Interviewer: The target is an SGNH hydrolase-type esterase domain-containing protein, with this sequence: MKHHFYFRLVFVLLVSLSVNSYSQEKPFWNDIQKFKHQDSISMPAKNKVVFVGSSSFTRWNDLETVFKDYHAINRGFGGSTLEQANAYIHELVFAYRPKQVVIYSGENDIATGTSVEQTYDRFVTFYNNLRKGLPKANIVYISMKQSPSRMKFADNVNKANTMIKAYMSKQKNAIFIDVNAKMLDSNGAPRPELFVEDMLHMKPEGYAIWIKEITPYLKK

The starting minibinder is: GLEELEKMARRLQRQIDQIMAEESKFNKQANQLLAALKARGDGPEAQQLMQQVLREQQATNAAFDRQIGALIRALLAVRKAMKEERERQRQ

Predicted structure:
């Protein structure tokens, strides 16, 4: 089945739905409600560490166990962009009043065709909103990884990472961690053995790199 | 032989490039729809429609990633076989 056929089908469905709108829920709202349900069972400790981002955090099933001594919570929601992380900033971050926020987001923005400059602007907006709500928190950005299935975006990922690194270096109590640099082979290409079948999401070996690079910066 | 493996590697690379081009075209069209919805204002109906387009875009792109990933795995297997054949011919 051709991908042009999928787009035509989706477009027709969306136009039809707009005429007879019956959607009652925002996209990703189910992910947010899932976090609220988890909280109703066991509310996380305040003033600790929040990991906010997309599917690399979502699929990190043992994140909270690995970082239990930091009381870290995982607020990754798959497929999300920087714009969507910002849209839910209160539910994802401020609800927990964290002393440290660890961000992995922007890869989906680039992969869906958002420019380097617009992706950077979305990050700056998200960062500024985080800083307004958390004047004293340590804010950490995890570099966007290159992956074999998204190789065509490698240049844009690298450019955006460079701009974000430069921005973070000028901010108080802010850190850029370059996990991407540790995931490349000697030719600067992403190491395929770190990824599962979709050549996008990581195996445990990929997460082992992230654990090693992130742990020294986490706040107890 | 080695020439057949090289032809296979080039075919796989062309397939990868074609799917990536299709993905780019799809995302351009999806983004144009999102921009048009955003221009209609911030009402709850426009927000819900934009979020529906974003969700469908996400699902479609995940399918592209899986398809590309499968082709990359095939290409890596062909490249491994090429390396082994070159080593065999060197002996």
């Amino acid at each position: 089945m051709k991908h042009h056929f999928y787009f035509r089908l989706v477009f027709v469905l969306l136009v039809s739905l707009s005429v007879n709108s019956y959607s009652q829920e925002k996209p990703f709202w189910n992910d947010i409600q899932k976090f609220k349900h988890q909280d109703s069972i066991s509310m996380p400790a305040k003033n600790k560490v929040v990991f906010v981002g997309s599917s690399s955090f979502t699929r990190w099933n043992d994140l909270e166990t690995v970082f239990k001594d930091y009381h870290a919570i995982n607020r990754g929601f798959g497929g999300s962009t920087l714009e969507q992380a910002n849209a839910y900033i209160h539910e994802l971050v401020f609800a927990y009043r964290p002393k440290q926020v660890v961000i992995y987001s922007g890869e989906n923005d680039i992969a869906t065709g958002t420019s380097v400059e617009q992706t950077y602007d979305r990050f700056v907006t998200f960062y500024n909103n985080l800083r307004k709500g958390l004047p004293k928190a340590n804010i950490v950005y995890i570099s966007m990884k290159q992956s074999p299935s998204r190789m065509k975006f490698a240049d844009n990922v690298n450019k955006a990472n460079t701009m974000i690194k430069a921005y973070m270096s000028k901010q108080k109590n802010a850190i850029f961690i370059d996990v991407n640099a540790k995931m490349l082979d000697s030719n600067g290409a992403p190491r395929p053995e770190l990824f599962v079948e979709d050549m996008l999401h990581m195996k445990p070996e990929g997460y082992a790199i992230w654990i090693k690079e992130i742990t020294p910066y986490l706040k107890k | 032989g080695l020439e057949e493996l090289e032809k296979m590697a080039r075919r796989l690379q062309r397939q990868i490039d074609q799917i990536m081009a299709e993905e780019s075209k799809f995302n351009k069209q999806a983004n144009q729809l999102l921009a048009a919805l955003k221009a209609r204002g911030d009402g709850p109906e426009a927000q819900q429609l934009m979020q529906q387009v974003l969700r469908e875009q996400q699902a479609t792109n995940a399918a592209f990633d899986r398809q590309i990933g499968a082709l990359i795995r095939a290409l890596l297997a062909v490249r491994k076989a090429m390396k082994e054949e070159r080593e065999r011919q060197r002996q």

All structures and binding effects here are computed predictions, not experimental measurements. What does the binder substitution R40Q do?

Designer: R40, in helix 1, has no lasting contact with the target. The substitution is predicted to be neutral, so the starting design remains the incumbent. Glutamine finds no partner either.

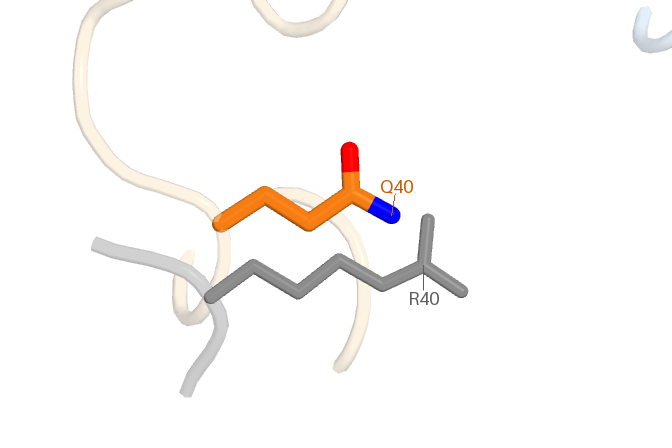
R40Q, with the old side chain gray and the new one orange; target residues, blue in close-ups, are too distant to appear here. The close-ups each come from a single predicted structure, whose polar contacts are dashed; the text goes by what most predictions agree on, which may be fewer bonds.

Interviewer: What about Q29V with N31H?

Designer: In helix 1, Q29 rests against target F7, and N31 hydrogen-bonds to the backbone of target T112. The candidate ranks about level and is not kept. The binder shifts, V29 loses contact, and H31 meets target G113 and T114, perhaps offsetting the lost bond.

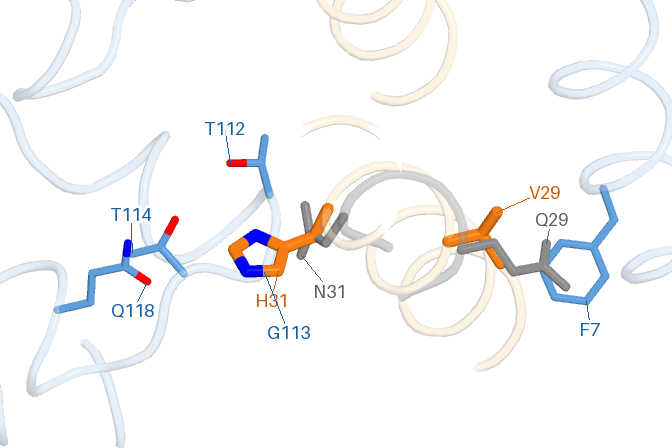
N31H and Q29V, with target F7, T112, G113 and T114.

Interviewer: And L54H with G69R?

Designer: In helix 2, L54 grazes target Q84, while G69 brushes target S149 and the E197–M199 loop. The predicted loss is large. No reliable binding arrangement emerges. Arginine may crowd that loop, but either substitution could be responsible.

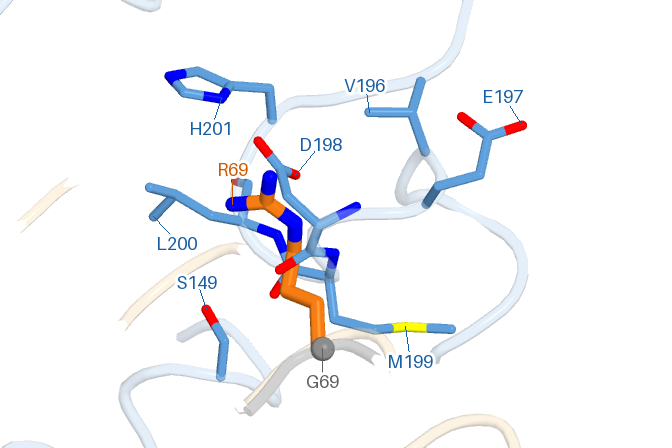
G69R overlaid on the earlier design's pose, with target S149 and V196 through H201.

Interviewer: What does Q29V do alone?

Designer: It replaces the glutamine lying against target F7 and is computed to be neutral. Valine makes no lasting contact, suggesting that this interaction contributes little.

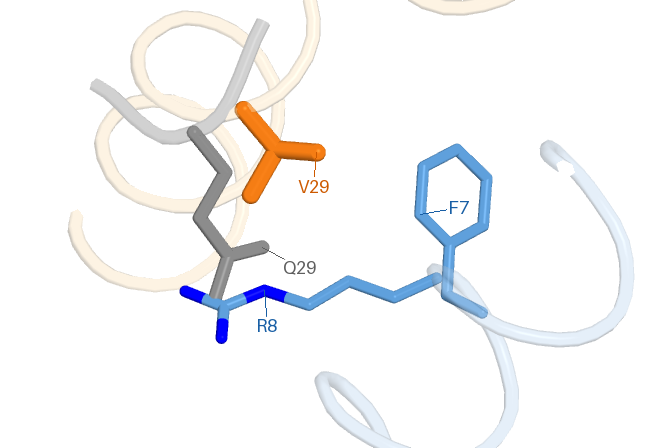
Q29V, with target F7 and R8.

Interviewer: How about M20F with P44A?

Designer: M20, in helix 1, lies against target K152 and hydrogen-bonds to it through the backbone. P44, in helix 2, has no regular partner. This candidate ranks better and becomes the incumbent. The binder shifts, and F20 keeps the K152 interactions while reaching target M151. A44 skims target Y22 through Q24, and binder S24 loses its hydrogen bond to K152. The broad ring may pack better, though this pair cannot assign credit.

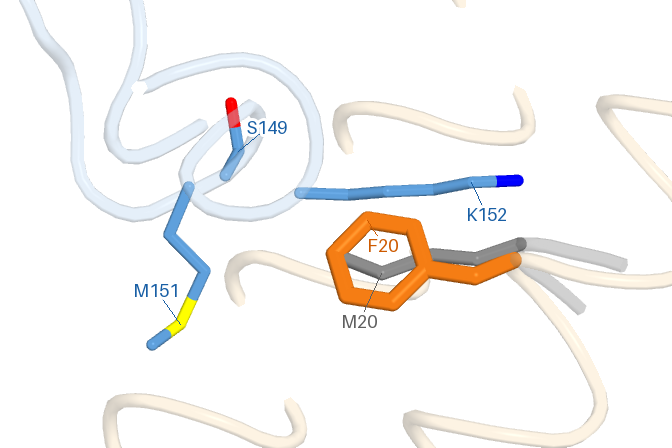
M20F, with target S149, M151 and K152.

Interviewer: What happens with L76F?

Designer: L76, in helix 2, sits against target P192. The substitution is predicted to be deleterious. Phenylalanine touches the same proline, so the contacts don't explain the loss.

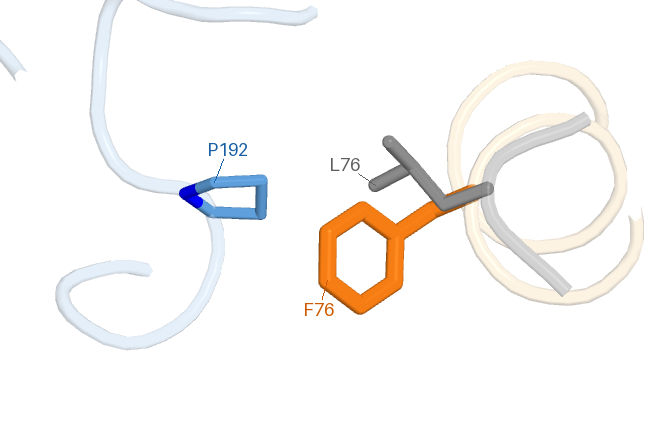
L76F, with target P192.

Interviewer: And D65W with R73I?

Designer: In helix 2, D65 forms a salt bridge with target R150 and touches target L200. R73 lies along target E197 and M199, hydrogen-bonding to the E197 backbone. The candidate ranks far worse, with no dependable placement on the target. Tryptophan may be too bulky, and isoleucine's side chain cannot hydrogen-bond, but their effects are not separated.

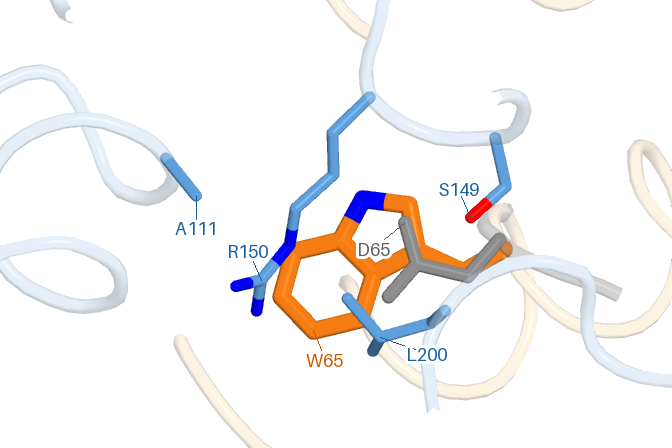
D65W, with target A111, S149, R150 and L200.

Interviewer: How does Q52I fare?

Designer: In the incumbent, Q52 of helix 2 hydrogen-bonds to target S16. The ranking hardly moves, so glutamine stays. Isoleucine makes no lasting contact, and binder L49 and E56 lose their respective contacts with target S16 and R8. These interactions appear dispensable.

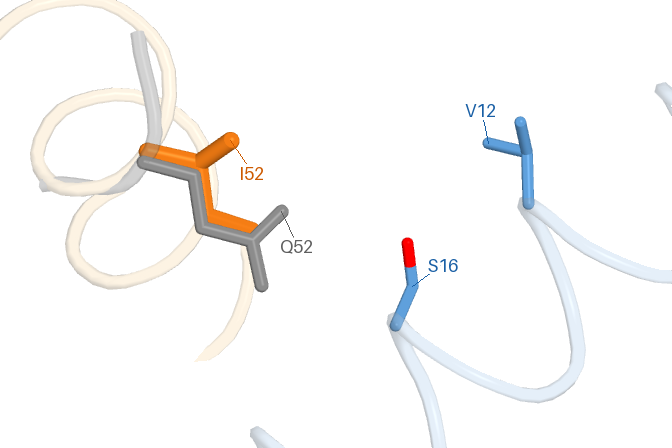
Q52I, with target V12 and S16.

Interviewer: What about the reversal F20M?

Designer: F20 touches target M151 and K152. Restoring methionine is computed to be unfavorable. It keeps K152 but loses M151, although binder S24 regains its hydrogen bond. Since binder A44 is still present, this isolates a predicted benefit of phenylalanine, plausibly from its larger packing surface.

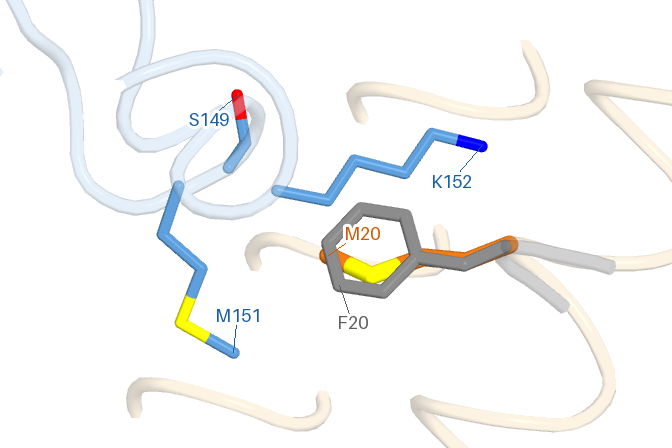
F20M, with target S149, M151 and K152.

Interviewer: And F20Y?

Designer: This alters the same ring beside target M151 and K152. It is predicted to be neutral, and F20 stays. Tyrosine retains K152 and trades M151 for a hydrogen bond to the backbone of target S149. Either aromatic ring seems to serve.

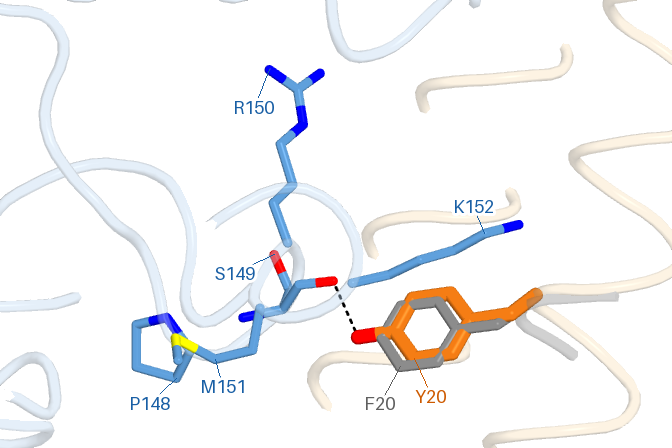
F20Y, with target P148 through K152.

Interviewer: What comes of Q47R with A70P?

Designer: In helix 2, Q47 skims target E25 through P27, and A70 grazes target E197. The result is a large predicted loss. R47 has no regular partner, while P70 still grazes E197. The binder shifts, losing contacts with target M151, E25 and G78. Proline lacks the backbone hydrogen that a helix needs and may distort it, though arginine cannot be cleared.

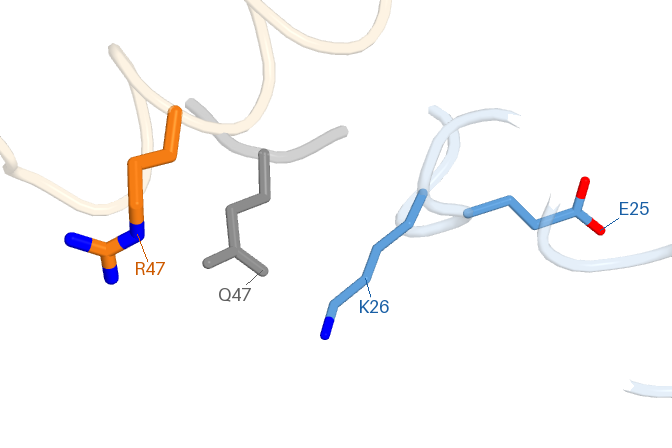
Q47R, with target E25 and K26.

Interviewer: How about K25R with R40K?

Designer: In helix 1, K25 leans on target Y6, and R40 brushes target L17. The candidate ranks about the same, leaving the incumbent in place. Both positions keep their positive charge but lose contact, so those interactions probably matter little.

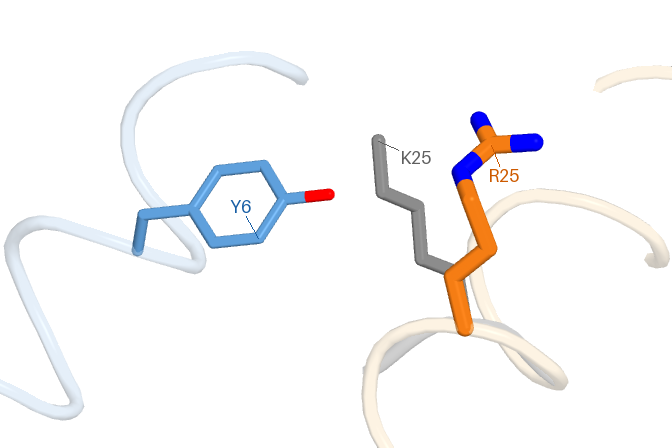
K25R, with target Y6.

Interviewer: And E23D with E45A?

Designer: E23, in helix 1, lightly touches target F153, while E45, in helix 2, rests on target Y22. The pair is predicted to be strongly deleterious, yielding no trustworthy complex. Both side chains get shorter, but those modest contacts don't explain so large a loss or identify its source.

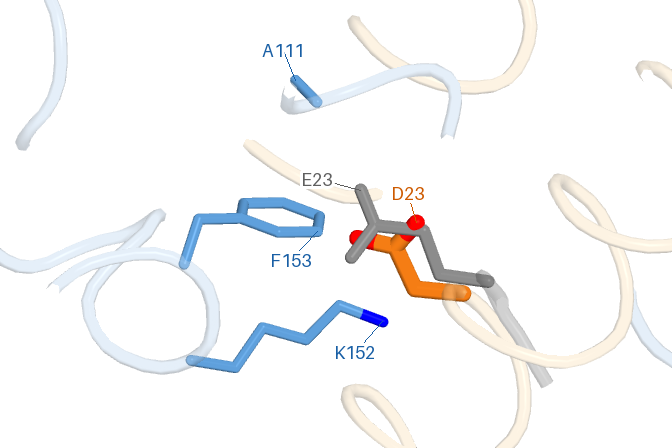
E23D, with target A111, K152 and F153.

Interviewer: What does D65V do?

Designer: It removes the aspartate that pairs with target R150 and touches target L200. This is a predicted gain, and the candidate becomes the incumbent. V65 nestles against target D198 and L200, and binder F20 now reaches target S149. A compact nonpolar group may suit a spot beside leucine and acidic D198 better than a negative charge does. The earlier loss with D65W and R73I therefore probably involves more than the missing salt bridge.

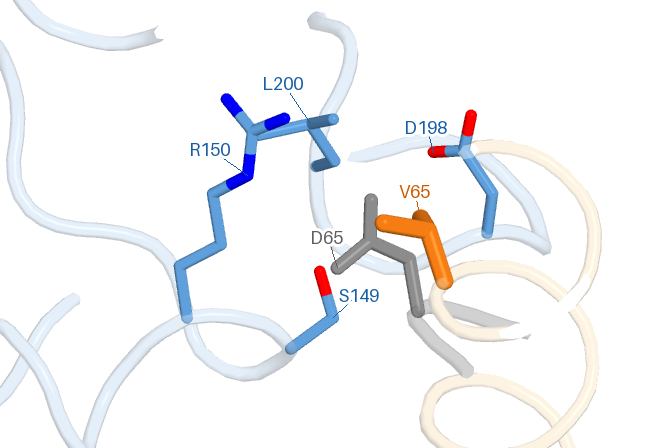
D65V, with target S149, R150, D198 and L200.

Interviewer: What about Q57R with G69A?

Designer: In helix 2, Q57 grazes target T112, and G69 brushes target S149 and E197 through M199. The pair is computed to be neutral and is not carried forward. R57 settles against T112 and A69 against D198 and M199, but binder F20 and K25 lose their respective contacts with target S149 and Y6. Gains and losses may cancel.

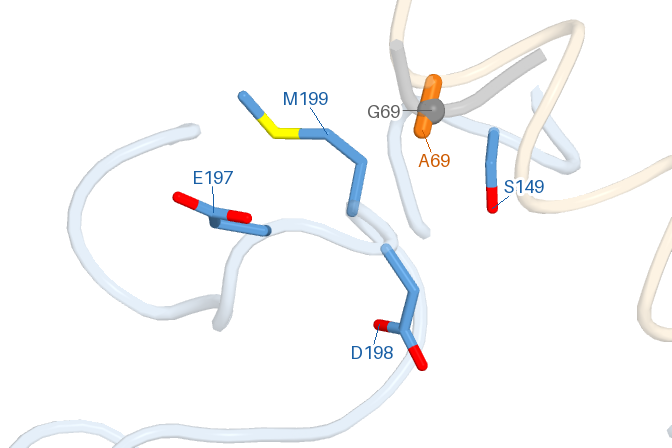
G69A, with target S149, E197, D198 and M199.

Interviewer: And F20L?

Designer: In the incumbent, F20 lies against target S149 and K152. Leucine ranks worse. It keeps the K152 packing and backbone hydrogen bond but loses S149. Taken with methionine and tyrosine, this suggests that the site prefers a flat aromatic ring to a merely hydrophobic side chain.

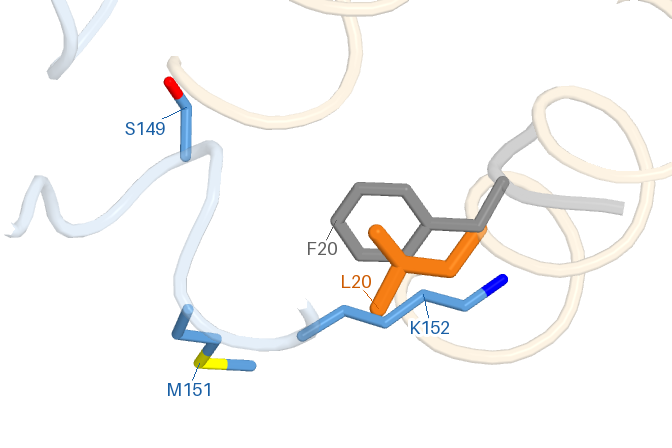
F20L, with target S149, M151 and K152.

Interviewer: Which design is best overall?

Designer: The one carrying M20F, P44A and D65V. It ranks far better than the start, and its interface is predicted with confidence: GLEELEKMARRLQRQIDQIFAEESKFNKQANQLLAALKARGDGAEAQQLMQQVLREQQATNAAFVRQIGALIRALLAVRKAMKEERERQRQ

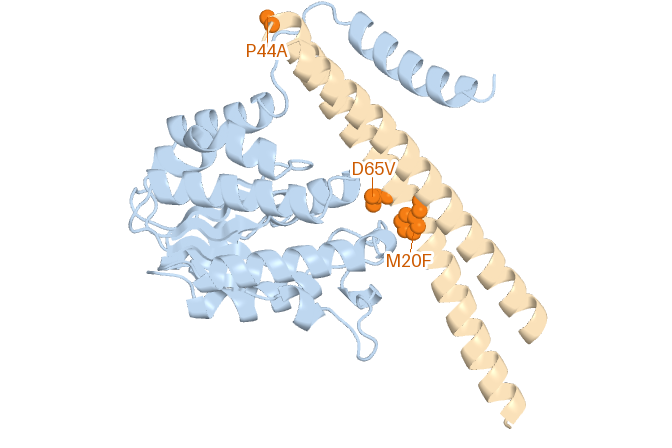
The final complex, with the target pale blue, the binder pale orange and the side chains changed from the start as orange spheres.

Interviewer: What does this target want from a binder?

Designer: The predictions favor an aromatic ring at binder position 20, beside target S149 and K152, and a compact nonpolar side chain such as valine at 65, against target D198 and L200. At binder position 76, facing target P192, they prefer leucine to phenylalanine.

In the modelled interface, the binder's nonpolar I68 and I72 cover target P148, S149 and M199, binder R73 hydrogen-bonds to the backbone of target E197, and binder K38 pairs with target E83, though no candidate isolates their contributions. Contacts with the target's N-terminal stretch seem to matter little.

The predictions argue against methionine or leucine at binder position 20. Less certainly, because the evidence comes from paired substitutions, they favor keeping 69 small, avoiding great bulk at 65, leaving proline out of the middle of helix 2, and preserving binder E23, E45, L54 and R73.